Scientist: The surface this antibody Fv covers on a bacterial MoaD/ThiS family protein spans helices, strands and the glycine-rich C-terminal tail.

The target is: MKVKLLIYSNLKDYVDGYQENEGLVKELFEHKTIKQFLEETIRHERALDAISMVIVNDRVVPFTQLNRPLQDGDIVKVYPPMGGG

The starting Fv, numbered sequentially along each chain, is: VH: DVQLQESGPSLVKPSQTLSLTCSVTGDSVSDKTWSWIRKFPGNRLEYMGYVDFDGDIYYNPSLKSRISITRDTSKNQYYLDLNSVTTEDTATYYCANMNRGYWGQGTLVTVSA VL: DIVLTQSPATLSVTPGNSVSLSCRASQSVDFFLHWYQQKSHESPRLLIKAVTELASGIPSRFSGSGSGTDFTLSINSVETEDFGMYFCQQEGEDTSTFGGGTKLEIK

Computed backbone of the complex, before any changes:
């Protein structure tokens, strides 16, 4: 399945292959939760801890629901404090 | 448990620099984003700025000419300096990690001749 | 700056009744709208993050709704511990700002 990651502000500096205008499109060969996807894709623990908001397909995902599985075509947006800068 | 505590003088004279310290326990200052907020008499809140995990700084443009936020990761503290204060800077000052909802108890600073 | 206008400034309510507090933004803030409670002699407490997400430990009688520029904090069956100040905050790309607050007091 394919998932798109859009990452804002200095958090994007911690994602390999991130394209400024296109984000990152990642092909997943197994099912992953939102949490697993973020932990594997953002290579810095402090950058992970700085995430303030996760939005999937224009809906806010509470941090208590990050174990929800990703679906094909999902667009994941990740923001630090102060809305992305 | 994460705890934040503000410290500094409670009285500052006009034109001087207001200097406050936030001491953090239970978490590392180098790991999170840390903010300063103040509450004026009359219950108006103002966001002042932050230092993030990379050490990058943000200042409220209305304060940008007067404000400085710094950190000392070896002491696990971060700081607020506000230059050239007037009586209009009288407020309760809070340090906070707003992303996780941790706030200090606040410290009242009065600016008076 | 994005101005947040809260209304009413003061809301008097008998415990057990339900209330709604309004926050209007001068321009769209997407999902970057949060609600805080501040009781006398306490620090602000995060109630609701991102319009609708209840913060940890917040009772389910609190709820948030709205979109764009118009947002509402609702308290179903107000309890005596709920009296105090309520602030909205926006956290967009510009400077974060707070609303002027609504004082919830006993009728």
């Amino acid at each position: 399945m394919k998932v798109k990651l859009l990452i804002y502000s200095n958090l994007k500096d911690y994602v390999d292959g991130y394209q400024e205008n296109e984000g990152l499109v990642k092909e997943l060969f197994e099912h992953k939760t939102i949490k697993q996807f973020l932990e594997e894709t953002i290579r810095h623990e402090r950058a992970l801890d700085a995430i303030s908001m996760v939005i999937v397909n224009d809906r806010v995902v509470p941090f208590t629901q990050l174990n929800r599985p990703l679906q094909d075509g999902d667009i994941v947006k990740v923001y630090p404090p102060m809305g992305g800068g | 448990d994460v705890q934040l505590q503000e410290s500094g003088p409670s009285l500052v004279k006009p034109s001087q620099t207001l200097s406050l310290t936030c001491s953090v326990t239970g978490d590392s200052v180098s790991d999170k984003t840390w903010s300063w907020i103040r509450k004026f008499p009359g219950n108006r809140l103002e966001y002042m700025g932050y230092v993030d995990f990379d050490g990058d700084i943000y200042y409220n443009p209305s304060l940008k000419s007067r404000i400085s936020i710094t950190r000392d990761t070896s002491k696990n503290q971060y700081y607020l300096d506000l230059n050239s204060v007037t009586t209009e800077d009288t407020a309760t000052y809070y340090c906070a990690n707003m992303n996780r909802g941790y706030w200090g108890q606040g410290t009242l600073v009065t600016v008076s001749a | 700056d994005i101005v947040l206008t809260q209304s009413p400034a003061t809301l008097s309510v008998t415990p057990g009744n339900s209330v709604s507090l309004s926050c209007r933004a001068s321009q769209s803030v997407d999902f970057f709208l949060h609600w805080y409670q501040q009781k006398s002699h306490e620090s602000p407490r995060l109630l609701i993050k991102a319009v609708t997400e209840l913060a940890s430990g917040i009772p389910s009688r609190f709820s948030g709704s709205g979109s764009g520029t118009d947002f509402t904090l609702s308290i179903n069956s107000v309890e005596t511990e709920d009296f105090g100040m309520y602030f909205c905050q926006q956290e967009g790309e510009d400077t974060s700002t707070f609303g002027g607050g609504t004082k919830l007091e006993i009728k």

Colleague: Every structure and outcome here is a computational prediction, not an assay measurement. I label antibody residues VH or VL; unlabelled contact partners are the target's.

Scientist: VH R100 hydrogen-bonds to D49's backbone, while VL T95 has no steady contact. What does VH R100→N/VL T95→P do?

Colleague: It is computed to be unfavorable, with no reliable pose. Asparagine may lack arginine's reach, or proline may distort CDR-L3.

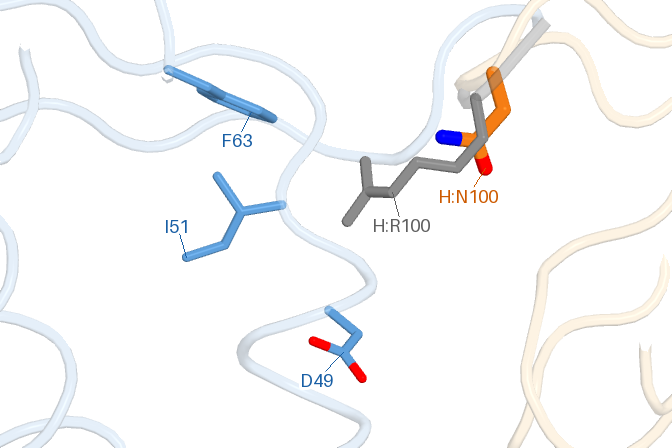
VH R100→N beside D49, I51 and F63, with the old side chain gray, the new orange and target residues blue. The close-ups each come from a single predicted structure, whose polar contacts are dashed; the discussion ignores those that don't recur across predictions.

Scientist: Take VH D54→E/VH N99→D. VH D54 hydrogen-bonds to N10 and Y14; VH N99 bonds to S52 and I51's backbone and touches P81.

Colleague: This is a better predicted binder and becomes the parent sequence. The longer VH E54 keeps its bonds and also rests against N10 and Y14. VH D99 loses its bonds but still touches S52 and P81. Closer packing may explain the gain, though neither mutation is isolated.

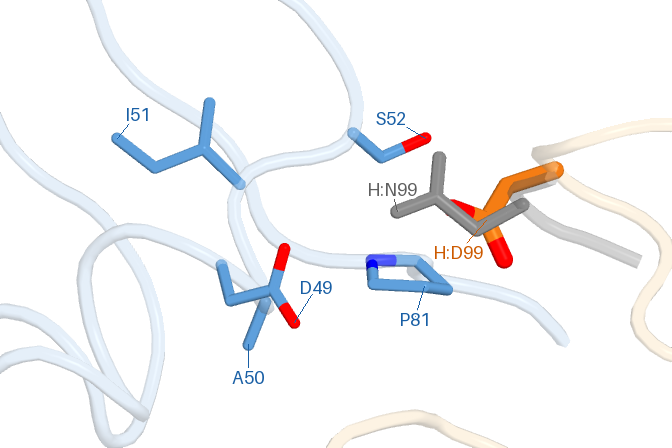
VH N99→D near I51, S52 and P81.

Scientist: And VH S30→A/VL F32→D? The serine's backbone bonds to R46, and the phenylalanine lies against M53, Y79 and M82.

Colleague: The calculation strongly disfavors it and finds no dependable pose. Alanine retains the backbone groups, so I suspect the charge placed on a hydrophobic patch.

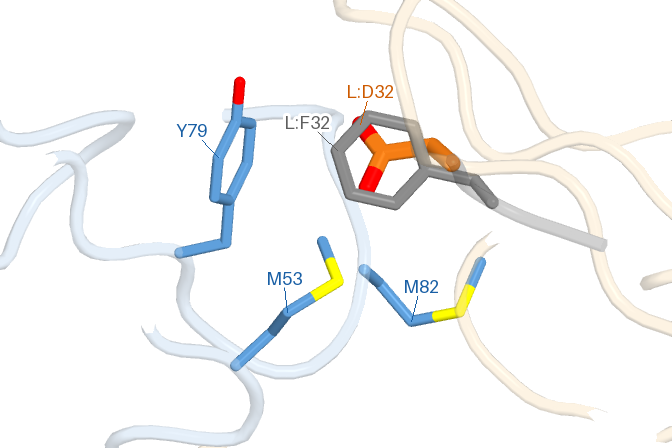
VL F32→D beside M53, Y79 and M82.

Scientist: VH D31 sits near the like-charged D49. How does VH D31→G fare?

Colleague: It is expected to hurt badly, leaving the pose uncertain. The contacts don't explain this; perhaps glycine loosens CDR-H1.

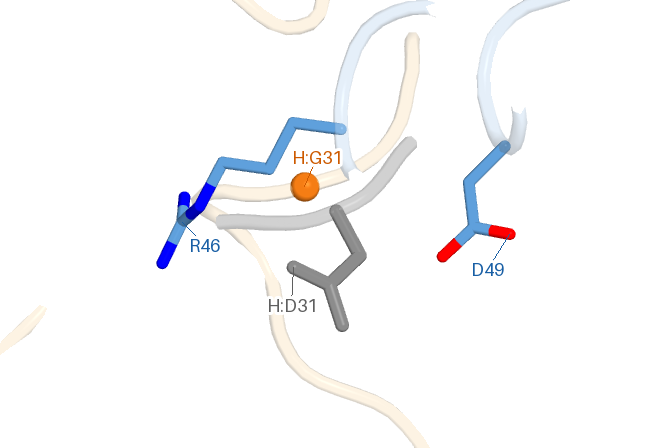
VH D31→G near R46 and D49.

Scientist: In the framework, VL K49 hydrogen-bonds to S52's backbone and side chain. What about VL K49→A?

Colleague: That mutant is a far poorer predicted binder, without a settled pose. Alanine's methyl cannot make those bonds, which probably anchor VL.

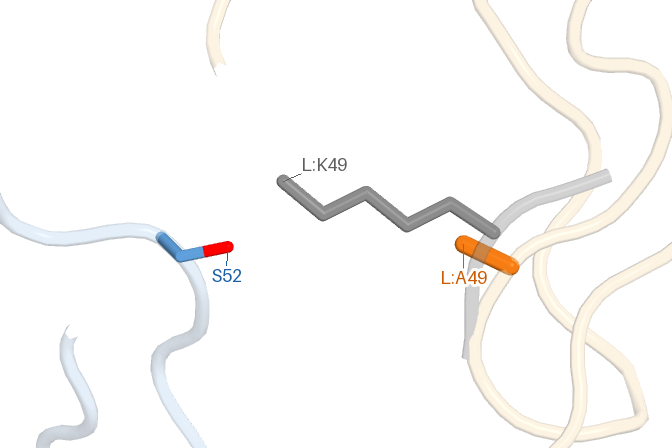
VL K49→A near S52, overlaid on the parent's pose.

Scientist: Consider VH K32→Y/VL E91→G. The lysine grazes D49; the glutamate contacts M82 and bonds to its backbone.

Colleague: The pair is computed to be unfavorable. VH Y32 leans on D49, while VL G91 only brushes the tail. CDR-H2 shifts toward H44, costing VH F53 its Y14 contact and VH E54 its N10 bond. That shift or the lost M82 bond could be responsible.

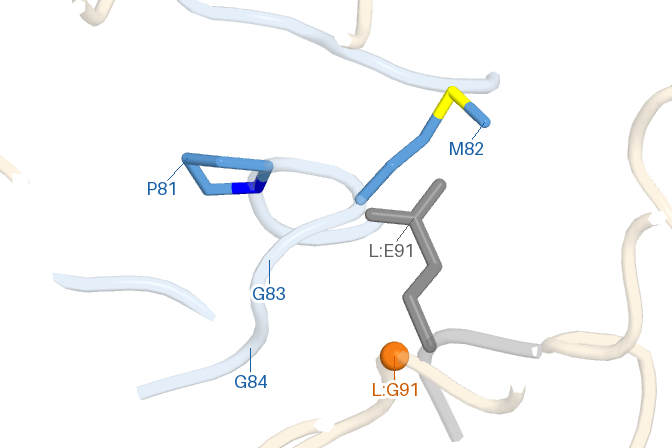
VL E91→G beside P81, M82, G83 and G84.

Scientist: VH F53 nestles among N10, L11, Y14, R46, A47 and A50, and VH Y58 touches G84 and G85. What happens with VH F53→Y/VH Y58→N?

Colleague: It is heavily disfavored by the calculation, and no clear pose emerges. Either a crowded pocket or lost tail contact might explain it.

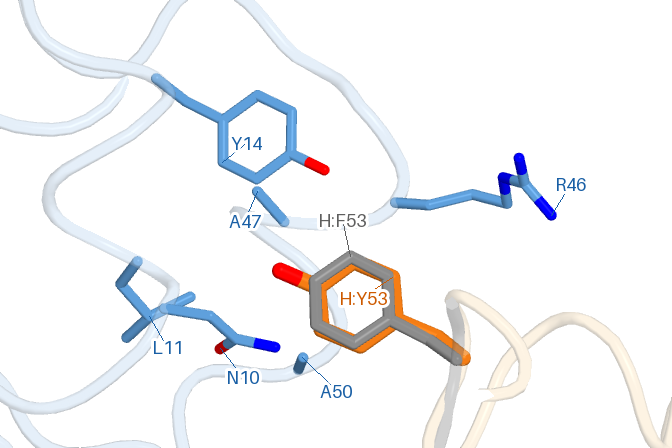
VH F53→Y among N10, L11, Y14, R46, A47 and A50.

Scientist: And VH F53→Y alone, in that same pocket?

Colleague: It too is expected to hurt greatly, with no reliable pose. One added hydroxyl suffices, suggesting a snug pocket that cannot accommodate a polar tip.

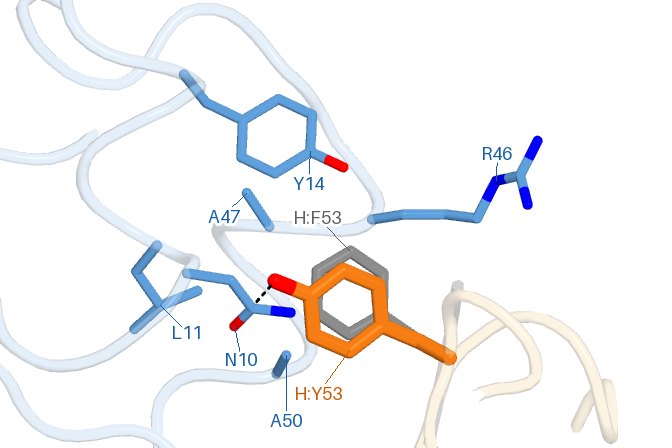
VH F53→Y alone, among N10, L11, Y14, R46, A47 and A50.

Scientist: What about VH D99→N/VL F31→L? The aspartate touches S52 and P81; the phenylalanine covers M53, I55 and V60.

Colleague: It is a much poorer predicted binder, and its placement is unresolved. Asparagine was tolerated in the starting Fv, so I suspect leucine covers this hydrophobic surface less well than a flat ring.

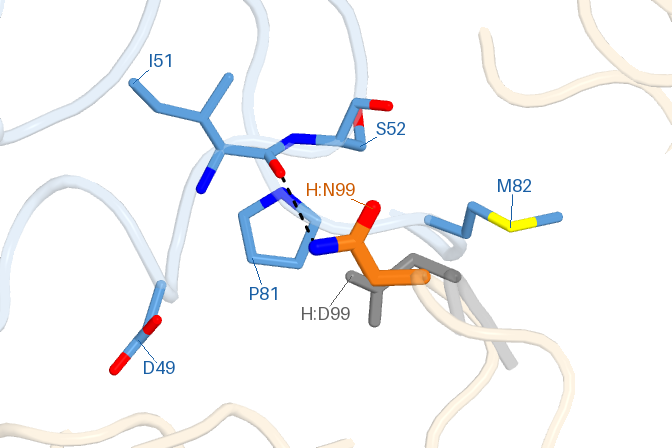
VH D99→N near I51, S52 and P81.

Scientist: VH F53→R/VL F31→Y changes the ring in the L11 pocket and the ring over I55 and V60. What is predicted?

Colleague: The combination is computed to be very unfavorable, giving no trustworthy pose. Arginine would bury a charge near R46, though the tyrosine may contribute too.

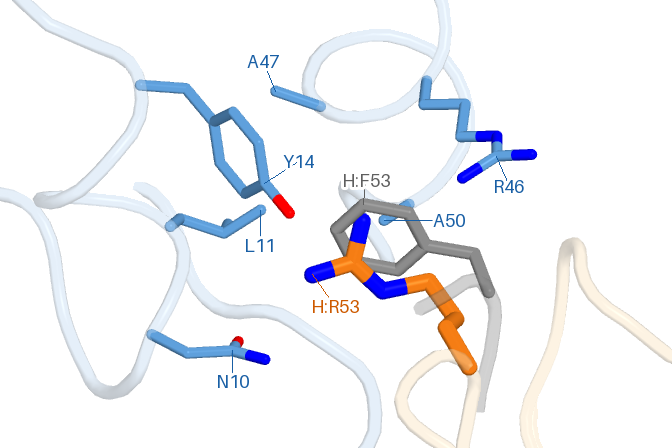
VH F53→R among N10, L11, Y14, R46, A47 and A50.

Scientist: VL E91 touches M82 and bonds to its backbone. What does VL E91→S do?

Colleague: The calculation favors it, so it joins the parent sequence. Serine keeps the bond, while VH T33 gains contact with G84, and VH Y50 with G83 and G84. A small polar side chain plausibly makes room for the tail while still holding it, as glycine could not.

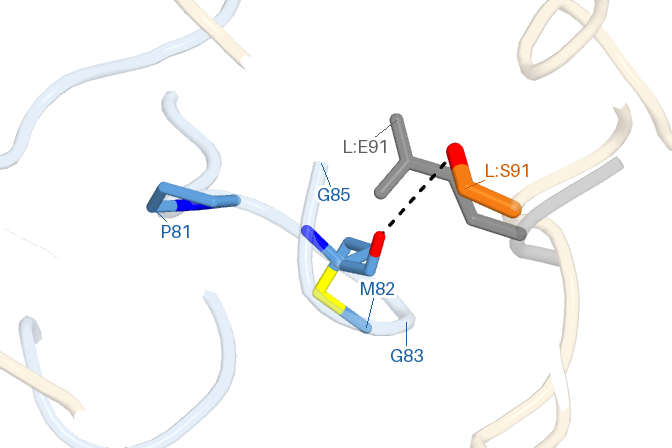
VL E91→S beside P81, M82, G83 and G85.

Scientist: How about VH R100→W/VL F32→Y? The arginine now bonds to the D49 and I51 backbones; the phenylalanine meets M53, Y79 and M82.

Colleague: This is expected to hurt severely, and the pose becomes indeterminate. Tryptophan is unlikely to reproduce arginine's bonds, and tyrosine's hydroxyl may not suit that patch.

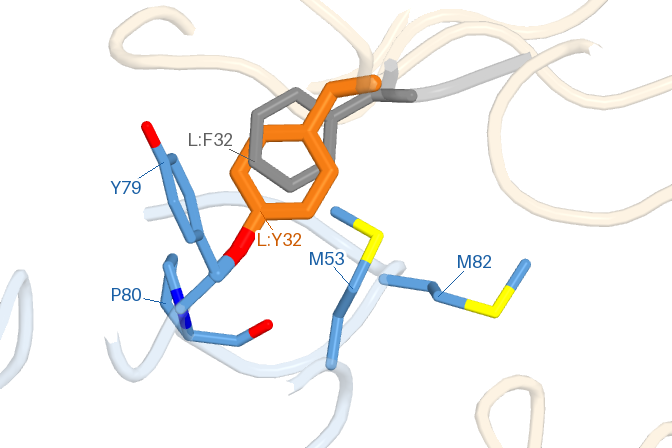
VL F32→Y beside M53, Y79, P80 and M82.

Scientist: VH Y50 lies along G83 and G84, and VH F53 occupies its pocket. What of VH Y50→E/VH F53→T?

Colleague: The mutant is a far poorer predicted binder, lacking a definite pose. Losing both rings probably leaves the tail unsupported and the pocket underfilled.

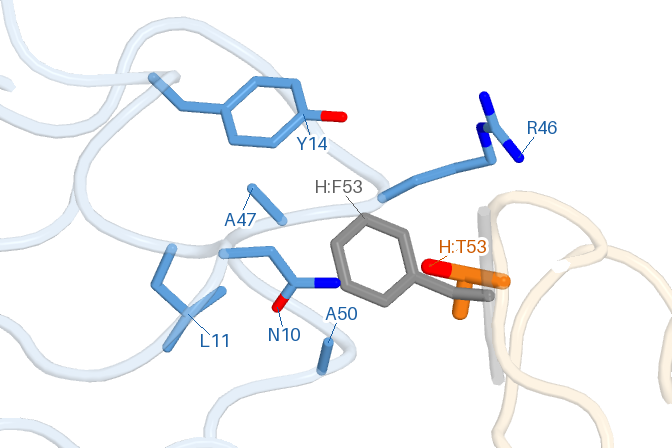
VH F53→T among N10, L11, Y14, R46, A47 and A50, overlaid on the parent's pose.

Scientist: And VH D99→F/VL F32→D? The aspartate now bonds to S52 and touches P81; the phenylalanine still covers M53, Y79 and M82.

Colleague: It is sharply disfavored by the calculation, with no credible placement. A ring may crowd S52, while the new aspartate again faces hydrophobic residues.

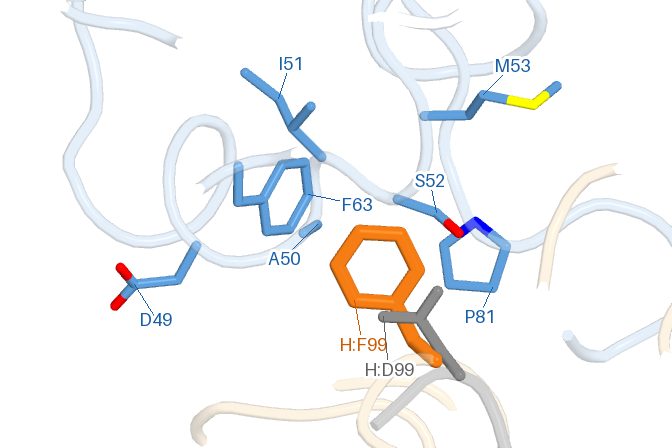
VH D99→F near I51, S52, M53 and P81, overlaid on the parent's pose.

Scientist: VH S30→K/VH F53→V alters two residues whose backbones bond to R46, one being the pocket ring. How does it fare?

Colleague: It is computed to be highly unfavorable, and no pose stands out. Valine is probably too small for the pocket, and lysine may repel R46.

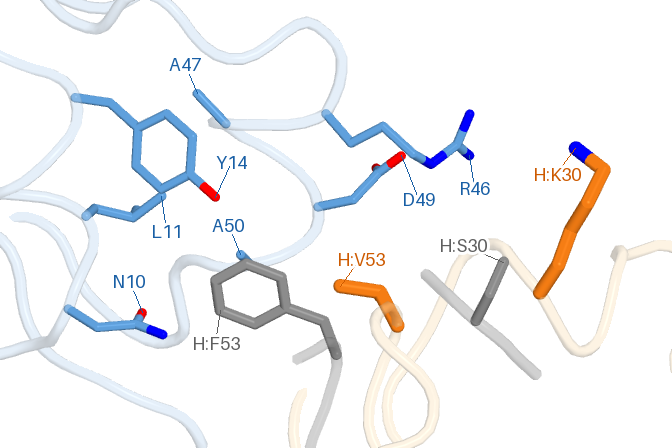
VH F53→V and VH S30→K near N10, L11, Y14, R46 and A50.

Scientist: VH Y58 now has no steady contact, and VH M98 touches G85. What does VH Y58→N/VH M98→T give?

Colleague: It is expected to help, and both mutations enter the parent sequence. VH T98 bonds to the G84 and G85 backbones, and VH Y47 gains a bond to G84's. Glycines offer only backbone, which suits a hydroxyl. VH N58 makes no steady contact, so threonine is the likelier contributor, though it isn't isolated.

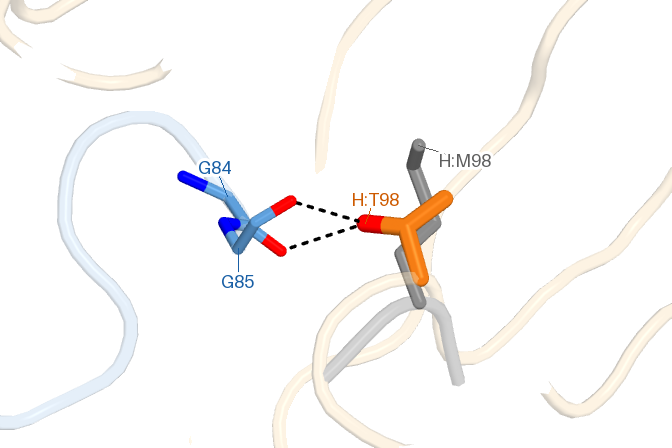
VH M98→T beside G84 and G85.

Scientist: Take VH D31→Q/VH T33→V. The aspartate remains near D49, and the threonine touches P81 and G84.

Colleague: That is a much poorer predicted binder. VH Q31 reaches R46, and VH V33 keeps P81 but loses G84. Bonds from VH D52 to N10 and VL Q89 to G85 disappear, so the original polar pair may help position the surrounding loops.

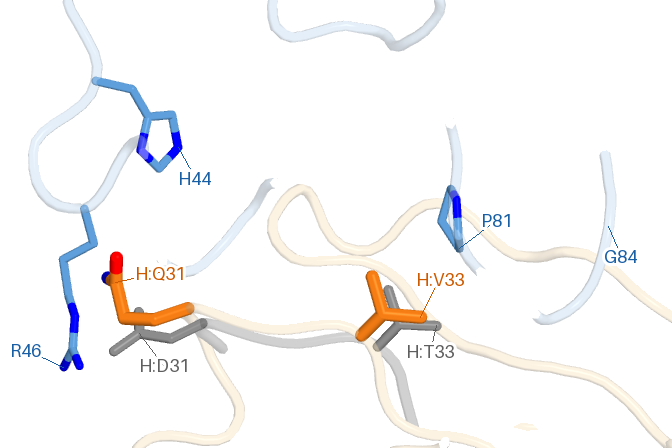
VH T33→V and VH D31→Q near H44, R46, P81 and G84.

Scientist: Which design comes out best overall?

Colleague: The one carrying VH D54→E/VH Y58→N/VH M98→T/VH N99→D/VL E91→S. It is a far better predicted binder than the start, with a confidently modelled interface.

Its sequence is: VH: DVQLQESGPSLVKPSQTLSLTCSVTGDSVSDKTWSWIRKFPGNRLEYMGYVDFEGDINYNPSLKSRISITRDTSKNQYYLDLNSVTTEDTATYYCANTDRGYWGQGTLVTVSA VL: DIVLTQSPATLSVTPGNSVSLSCRASQSVDFFLHWYQQKSHESPRLLIKAVTELASGIPSRFSGSGSGTDFTLSINSVETEDFGMYFCQQSGEDTSTFGGGTKLEIK

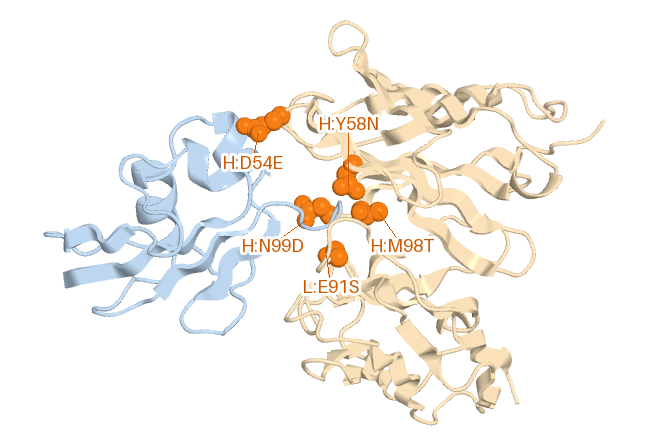
The final complex, with the target pale blue, the Fv pale orange and side chains that differ from the start as orange spheres.

Scientist: So what does this target want from a binder?

Colleague: The predictions favor phenylalanine at VH 53 in the helical pocket, and at VL 31 and VL 32 over the hydrophobic patch around M53, I55 and Y79. They favor hydrogen-bonding partners nearby: VH D52 and VH E54 for N10, VH D99 and VL K49 for S52, and VH R100 for the D49 and I51 backbones. The tail is best served by small hydroxyl side chains at VH 98 and VL 91, supported by VH T33, VH Y47 and VH Y50.

They argue against adding polarity to those phenylalanines or shrinking them, truncating VL K49, and replacing VH D31, despite its like-charged neighbor. Only VH F53→Y, VL K49→A and VH D31→G support those warnings as single mutations; the rest is inferred from pairs.